# Residue replacements in a nanobody against ribosomal protein bS18

Our target is the small ribosomal subunit protein bS18 from Actinomycetes.

Target sequence: MAPNPKGARKGVRTPRRKTNPLTARGITEVDWKDVTLLRTFISDRGKIRARRVTGLTGQQQRRVAVAIRNAREMALLPYPNSGRG

Starting nanobody, numbered sequentially along the chain: QVQLVESGGGLVQAGGSLRLSCAASGFTISKGAAHWYRQAPGKEREWVAAISSDGGRTHYADSVKGRFTISRDNAKNTVYLQMNSLKPEDTAVYYCNVTRWPTPRDLPQYWGQGTQVTVSS

The two are predicted to dock like this:
Amino acid sequence: MAPNPKGARKGVRTPRRKTNPLTARGITEVDWKDVTLLRTFISDRGKIRARRVTGLTGQQQRRVAVAIRNAREMALLPYPNSGRG
Amino acid sequence: QVQLVESGGGLVQAGGSLRLSCAASGFTISKGAAHWYRQAPGKEREWVAAISSDGGRTHYADSVKGRFTISRDNAKNTVYLQMNSLKPEDTAVYYCNVTRWPTPRDLPQYWGQGTQVTVSS
């Protein structure tokens, strides 16, 4: 459900939470080989996205981070790019 | 030009062993991680094992843990899969795959043509 009644109240809105994509898809185990899934949690520069962006629980975020690290070691996902490109 | 060529497949009785090789030419595998996949008739390709570029990390599918060993010899530009205690369920075409220098949007990877492994009961 949306945050706002229609009342369109300006300036008082809190940031809306992202839908938790793992819970929404019923994913309980994070597979380091699942490049399609894990890419959704890295930025265009290869950095792991912050929890406020991912919408994951703390435990899920830690598990995703481990899976991404494993995927990087197996040359499936990039390490962070310090530049723009 | 990049080429991966698998070899070492064949027919073997259950309980037997085979050693697969994947020889790379046109690039140095020490820069990439290697994987073995397999595909049985009528089934989707499944991941079997993986090894990091320096060989320090290995991973295995649960179905092969304790029976298969992935290794690499970077000086020979070759990846191996030692398969022990083979079962009829291991019958498949085995493919070597090397991945290198992924980006956030692209995964450069190279595949061989595969080698047939048939395990008779």

Every structure and outcome here comes from computation, and none from experiment.

## Alanine 33 to histidine, threonine 58 to histidine

We begin with two new histidines in the binder. Ala33 rests against target Met74, which Thr58 only grazes. It seems from the prediction that this design binds far less strongly than our incumbent, the starting nanobody. No reliable pose emerges, though a ring may crowd Met74.

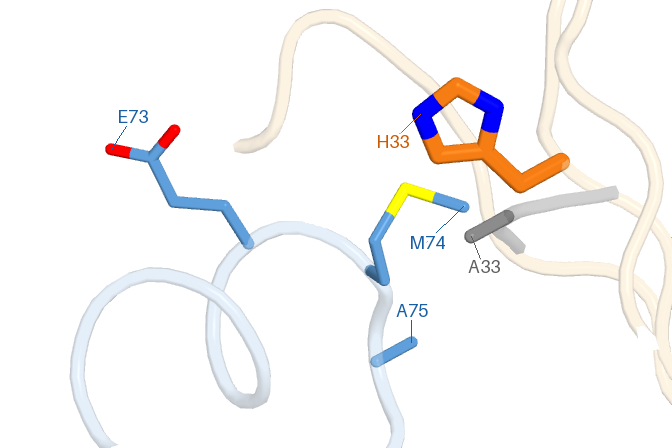
Alanine 33 to histidine, with the old side chain gray, the new one orange, and target Glu73, Met74 and Ala75 blue. In every panel, a dashed line is a polar contact in that particular model; the text follows the consensus of the predictions, so the two can differ.

## Arginine 57 to glutamate, aspartate 106 to glycine

Binder Arg57 makes a salt bridge with target Glu73 and a hydrogen bond with Asn70, while Asp106 brushes target Arg39. Putting in glutamate and glycine is predicted to be very unfavorable for binding. The new contacts are uncertain, but glutamate would plausibly repel Glu73.

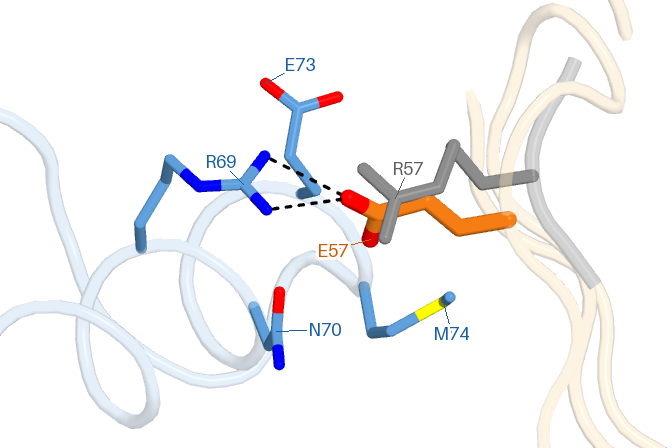
Arginine 57 to glutamate, near target Asn70 and Glu73.

## Alanine 50 to valine, proline 104 to arginine

Binder Ala50 lightly touches target Trp32 and Met74. Pro104 lies against target Asp44 and Pro78, its backbone hydrogen-bonded to Arg39. With valine and arginine, predicted binding heads sharply downward. Without a trustworthy pose, we cannot say which replacement is responsible.

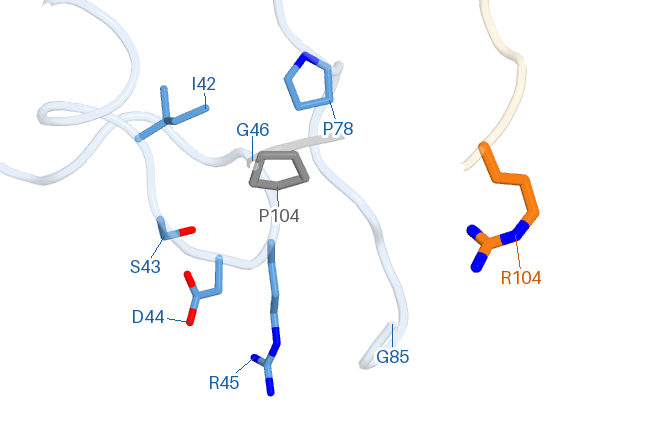
Proline 104 to arginine, laid onto the incumbent's pose near target Asp44, Arg45 and Pro78.

## Histidine 35 to isoleucine, proline 102 to alanine

Binder His35 meets target Leu76, and Pro102, in the CDR3 loop, covers target Ala75 through Pro78. Compared with the incumbent, the design with isoleucine and alanine is judged far worse in predicted binding. Its placement is unresolved, but alanine probably covers less of that nonpolar stretch.

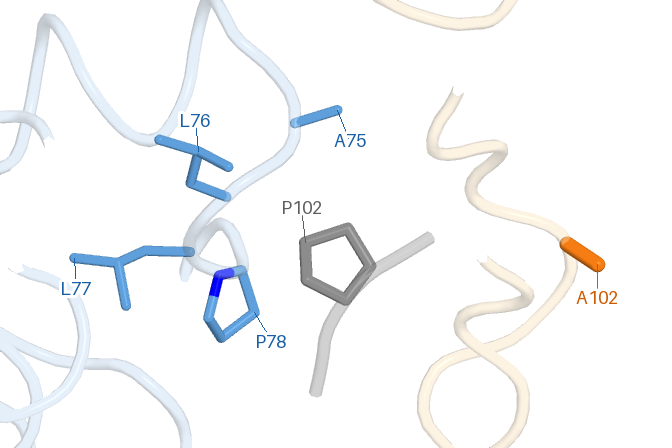
Proline 102 to alanine, laid onto the incumbent's pose beside target Ala75 through Pro78.

## Threonine 103 to serine, aspartate 106 to leucine

Serine and leucine replace two peripheral binder residues. Both Thr103 and Asp106 skim target Arg39, and Thr103 also skims Pro78. The bottom line is poorer predicted binding. There is no dependable pose, and such faint contacts do not explain the loss.

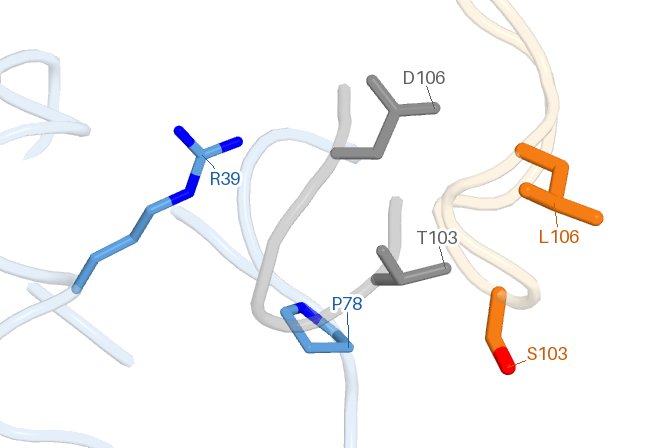
Threonine 103 to serine and aspartate 106 to leucine, laid onto the incumbent's pose near target Arg39 and Pro78.

## Alanine 50 to tyrosine, arginine 57 to asparagine

Now tyrosine replaces binder Ala50, beside target Trp32 and Met74, and asparagine replaces Arg57, the partner of target Asn70 and Glu73. This design seems, in the model, to bind much more weakly. We cannot place it reliably, but crowding and a lost salt bridge could both contribute.

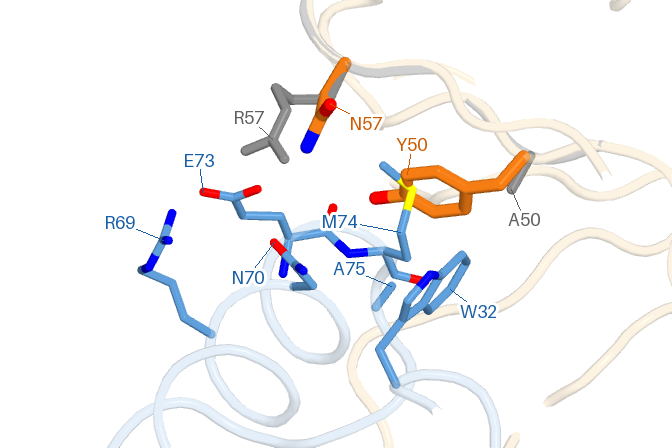
Alanine 50 to tyrosine and arginine 57 to asparagine, laid onto the incumbent's pose near target Trp32, Glu73 and Met74.

## Proline 102 to asparagine, leucine 107 to tyrosine

Binder Pro102 spans target Ala75 through Pro78, and Leu107 leans on target Leu76. Asparagine and tyrosine together are computed to be unfavorable for binding. The pose is in doubt, but both bring polar groups to a greasy surface, which may suit it poorly.

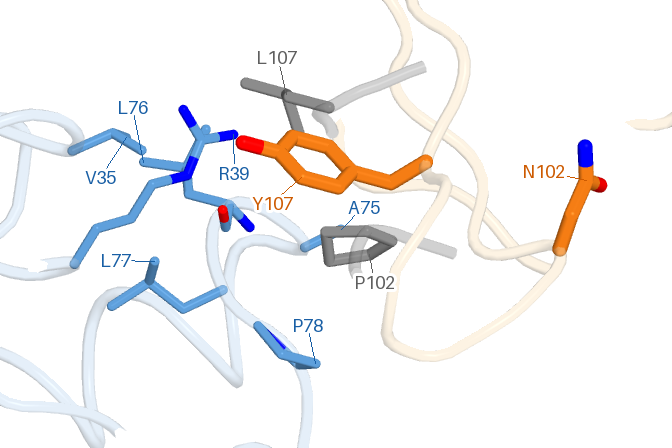
Proline 102 to asparagine and leucine 107 to tyrosine, laid onto the incumbent's pose near target Ala75 through Pro78.

## Histidine 59 to tyrosine, aspartate 106 to glutamate

Binder His59 sits against target Trp32 and Met74, and Asp106 just reaches target Arg39. With tyrosine and glutamate, the predicted direction of binding is steeply down. The pose is uncertain. The larger ring may fit badly, although we cannot separate its effect from the glutamate's.

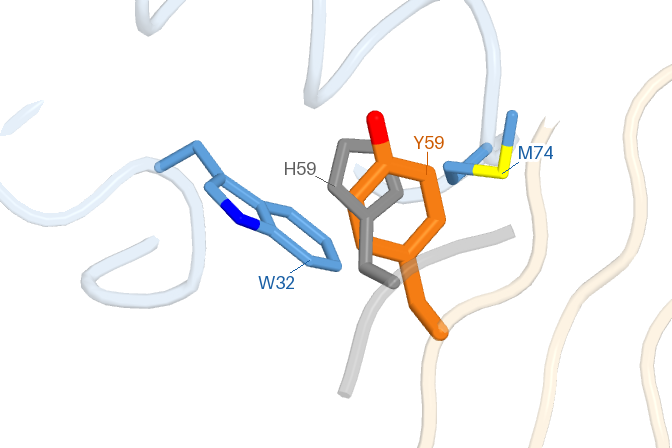
Histidine 59 to tyrosine, beside target Trp32 and Met74.

## Serine 52 to glycine, arginine 57 to tyrosine

In the binder's CDR2, Ser52 touches target Met74, and Arg57 pairs with target Glu73. Set against the incumbent, the design with glycine and tyrosine is judged much worse in modelled binding. We get no convincing pose, but glycine has no side chain to offer Met74, and tyrosine cannot make the salt bridge. Either could matter.

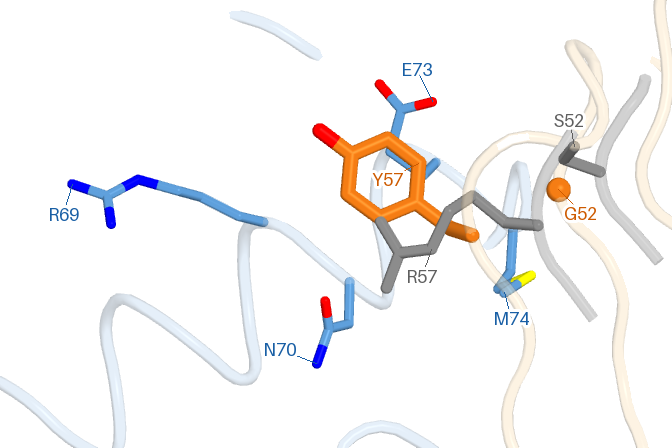
Serine 52 to glycine and arginine 57 to tyrosine, near target Asn70, Glu73 and Met74.

## Proline 102 to tyrosine, aspartate 106 to asparagine

Tyrosine now replaces binder Pro102 over target Ala75 through Pro78, and asparagine replaces Asp106 at the edge of target Arg39. The upshot is weaker predicted binding, with the new contacts unresolved. Designs with small, polar and aromatic residues at 102 have all fallen short, so proline's rigidity may help shape the loop, although none changes that position alone.

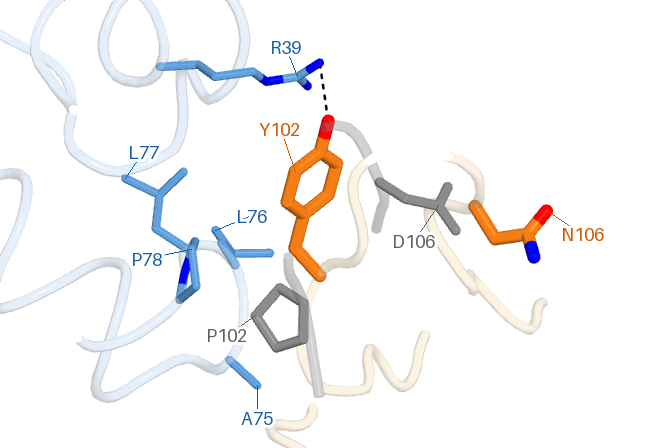
Proline 102 to tyrosine and aspartate 106 to asparagine, near target Arg39 and Ala75 through Pro78.

## Serine 52 to arginine, proline 104 to glycine

Binder Ser52 contacts target Met74, while Pro104 contacts target Arg39, Asp44 and Pro78. With arginine and glycine, the modelled design appears to bind less strongly than the incumbent.

The new Arg52 keeps the Met74 contact and adds a salt bridge with target Glu73, but Gly104 hardly reaches the target. Binder Thr99 also loses its hydrogen bonds to the backbone of target Met74 and Ala75, and binder Pro102 comes off Ala75. A looser CDR3 may cost more than the salt bridge earns.

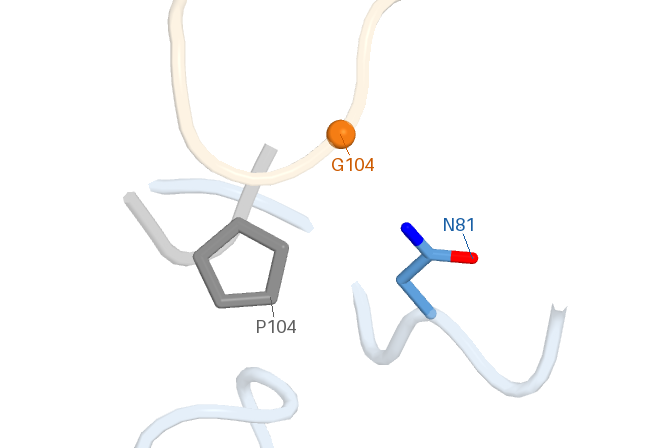
Proline 104 to glycine, with the incumbent laid onto the new pose near target Asn81.

## Alanine 50 to isoleucine, proline 104 to glycine

Glycine again replaces the binder proline lying on target Asp44 and Pro78, while isoleucine replaces Ala50, which grazes target Trp32 and Met74. This pair is expected to be strongly unfavorable for binding. No pose is credible, but the drop exceeds that of the previous glycine design, hinting that position 50 has little spare room.

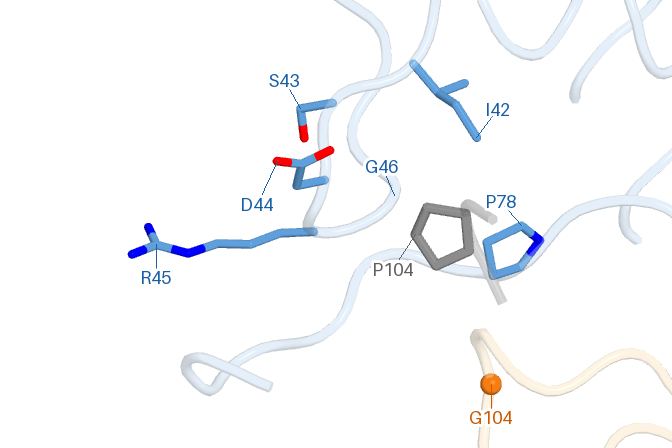
Proline 104 to glycine, laid onto the incumbent's pose near target Asp44, Arg45 and Pro78.

## Proline 104 to phenylalanine, arginine 105 to lysine

Phenylalanine takes the place of binder Pro104, by target Asp44 and Pro78, and lysine that of Arg105, which skims target Arg39. Predicted binding moves in neither direction, so the incumbent stays. Phe104 keeps the backbone hydrogen bond to Arg39 and the contact with Asp44, though not with Pro78, and Lys105 behaves much like the arginine. Proline is apparently not essential at 104.

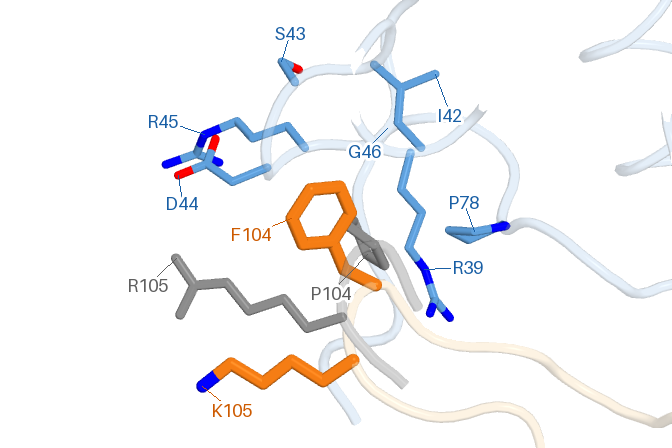
Proline 104 to phenylalanine and arginine 105 to lysine, near target Arg39, Asp44 and Pro78.

## Proline 104 to tyrosine, proline 108 to leucine

Two binder prolines go this time. Pro104, the neighbor of target Arg39, Asp44 and Pro78, becomes tyrosine, and Pro108, with no lasting target contact, becomes leucine. Compared with the incumbent, this design is judged far better in predicted binding, and we carry both replacements forward.

Tyr104 gives up the hydrogen bond to Arg39 and lies against target Arg45, Pro78 and Asn81. Binder Trp101 now rests on target Ala75 and hydrogen-bonds to its backbone, while binder Thr99 loses its hydrogen bonds to the target's backbone. At target Met74, binder Ala50 gains contact and Ser52 loses it.

A ring with a polar tip plausibly suits this partly polar patch. But removing Pro108 may also let the loop settle differently, so the credit belongs to the pair.

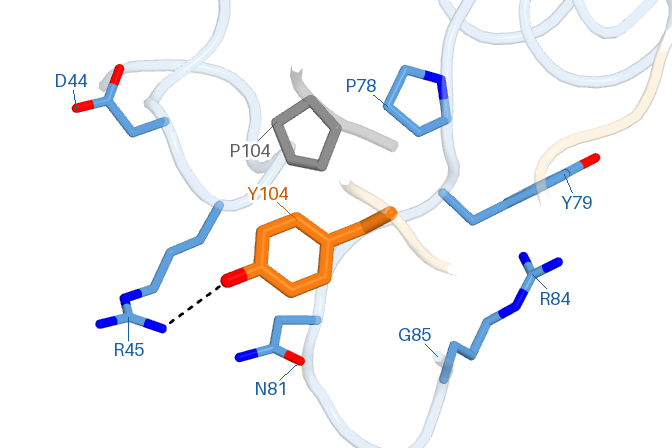
Proline 104 to tyrosine, with the previous binder laid onto the new pose near target Arg45, Pro78 and Asn81.

## Alanine 50 to valine, tyrosine 104 to threonine

In our new incumbent, Ala50 touches target Met74, and Tyr104 spans target Arg45, Pro78 and Asn81. The bottom line on valine and threonine is much poorer predicted binding. We have no firm pose, but threonine is probably too short to stand in for the ring, and valine may crowd Met74.

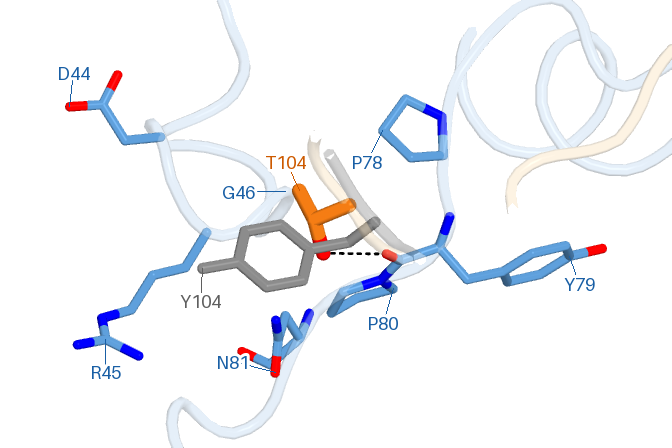
Tyrosine 104 to threonine, near target Arg45, Pro78 and Asn81.

## Aspartate 54 to asparagine, threonine 99 to leucine

Binder Asp54 has no consistent target contact, and Thr99 sits against target Ala75. With asparagine and leucine, the design seems in the prediction to bind more strongly, and it becomes the incumbent.

Leu99 still meets Ala75, and Asn54 still has no regular partner, so the contacts alone do not explain the gain. Since the threonine has already lost its hydrogen bonds to the target, a nonpolar side chain may fit better there. Removing the charge at 54 could also contribute.

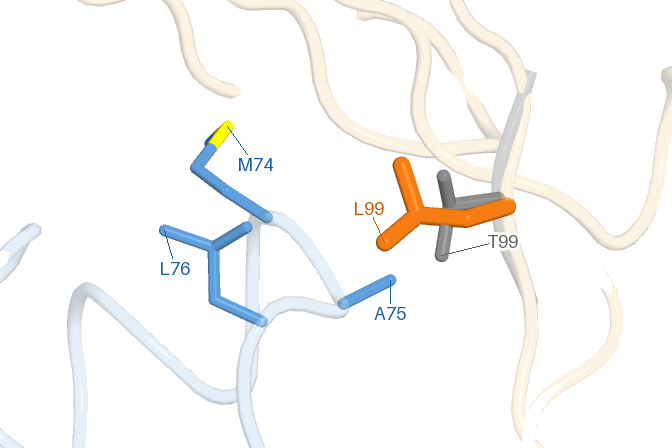
Threonine 99 to leucine, beside target Met74, Ala75 and Leu76.

## Serine 52 to histidine, arginine 57 to tyrosine

Binder Ser52 now only brushes target Glu73 and Met74. Arg57 holds its salt bridge with target Glu73, although it is close to the target's similarly charged Arg69. Histidine and tyrosine are predicted to be unfavorable for binding. His52 contacts Glu73, but Tyr57 scarcely reaches Glu73 or Met74. Losing the salt bridge probably outweighs any relief from repulsion.

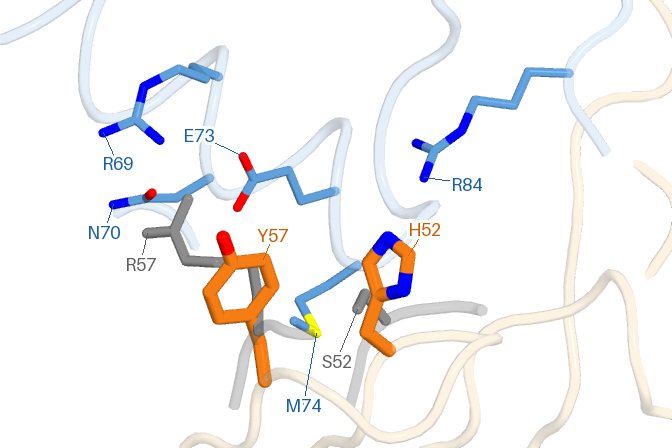
Serine 52 to histidine and arginine 57 to tyrosine, near target Arg69, Glu73 and Met74.

## Tryptophan 101 to aspartate, leucine 107 to phenylalanine

Binder Trp101 covers target Ala75 through Pro78 and hydrogen-bonds to the Ala75 backbone, while binder Leu107 just grazes Ala75. With aspartate and phenylalanine, predicted binding goes a long way down.

Asp101 has no stable target contact, and the pose shifts. Phe107 reaches target Leu76, and binder Pro102 moves onto target Ala75, Leu77 and Pro78. However, binder His35 loses Leu76, and Tyr104 loses target Arg45 and Pro78. Most likely, a short, charged side chain cannot replace a broad ring on this nonpolar stretch, though the phenylalanine may share the blame.

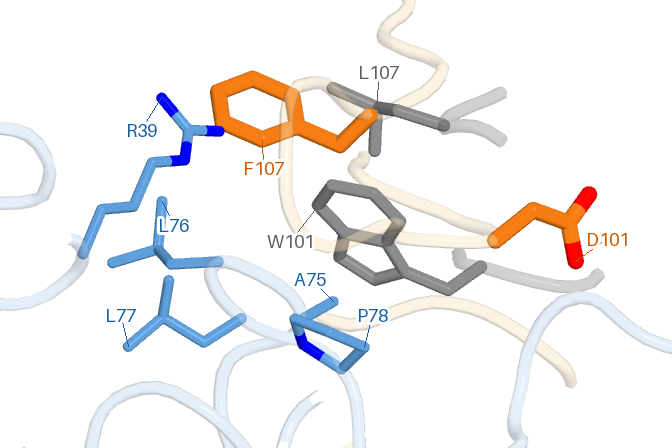
Tryptophan 101 to aspartate and leucine 107 to phenylalanine, near target Arg39 and Ala75 through Pro78.

## What this target wants from a binder

The best design overall carries aspartate 54 to asparagine, threonine 99 to leucine, proline 104 to tyrosine and proline 108 to leucine. It is predicted to bind far better than the starting nanobody, with moderate confidence in its modelled interface.

Final sequence: QVQLVESGGGLVQAGGSLRLSCAASGFTISKGAAHWYRQAPGKEREWVAAISSNGGRTHYADSVKGRFTISRDNAKNTVYLQMNSLKPEDTAVYYCNVLRWPTYRDLLQYWGQGTQVTVSS

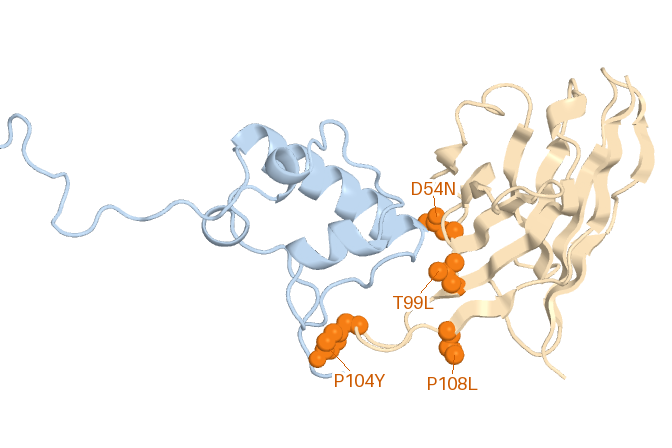
The final complex, with the target pale blue, the binder pale orange, and the side chains that differ from the start as orange spheres.

The predictions favor a binder that covers the target's nonpolar run from Met74 to Pro78. In CDR3, that means leucine at 99, tryptophan at 101 for its broad ring and its hydrogen bond to the target backbone, and tyrosine at 104 to reach target Asp44, Arg45, Pro78 and Asn81. Binder Asn54 and Leu108 come with the gains but make no regular contact.

Around target Met74 and Trp32, the predictions favor small alanines at binder positions 33 and 50 and histidines at 35 and 59. Framework Trp47, never varied here, lies against target Trp32 and Lys33. Binder Arg57 supplies the positive charge that pairs with target Glu73.

Every design changes two residues, so advice on any one position is an inference. With that caution, the predictions argue against adding bulk at 33 or 50, giving up the charge at 57, putting a small acidic residue at 101, or using glycine, threonine or arginine at 104.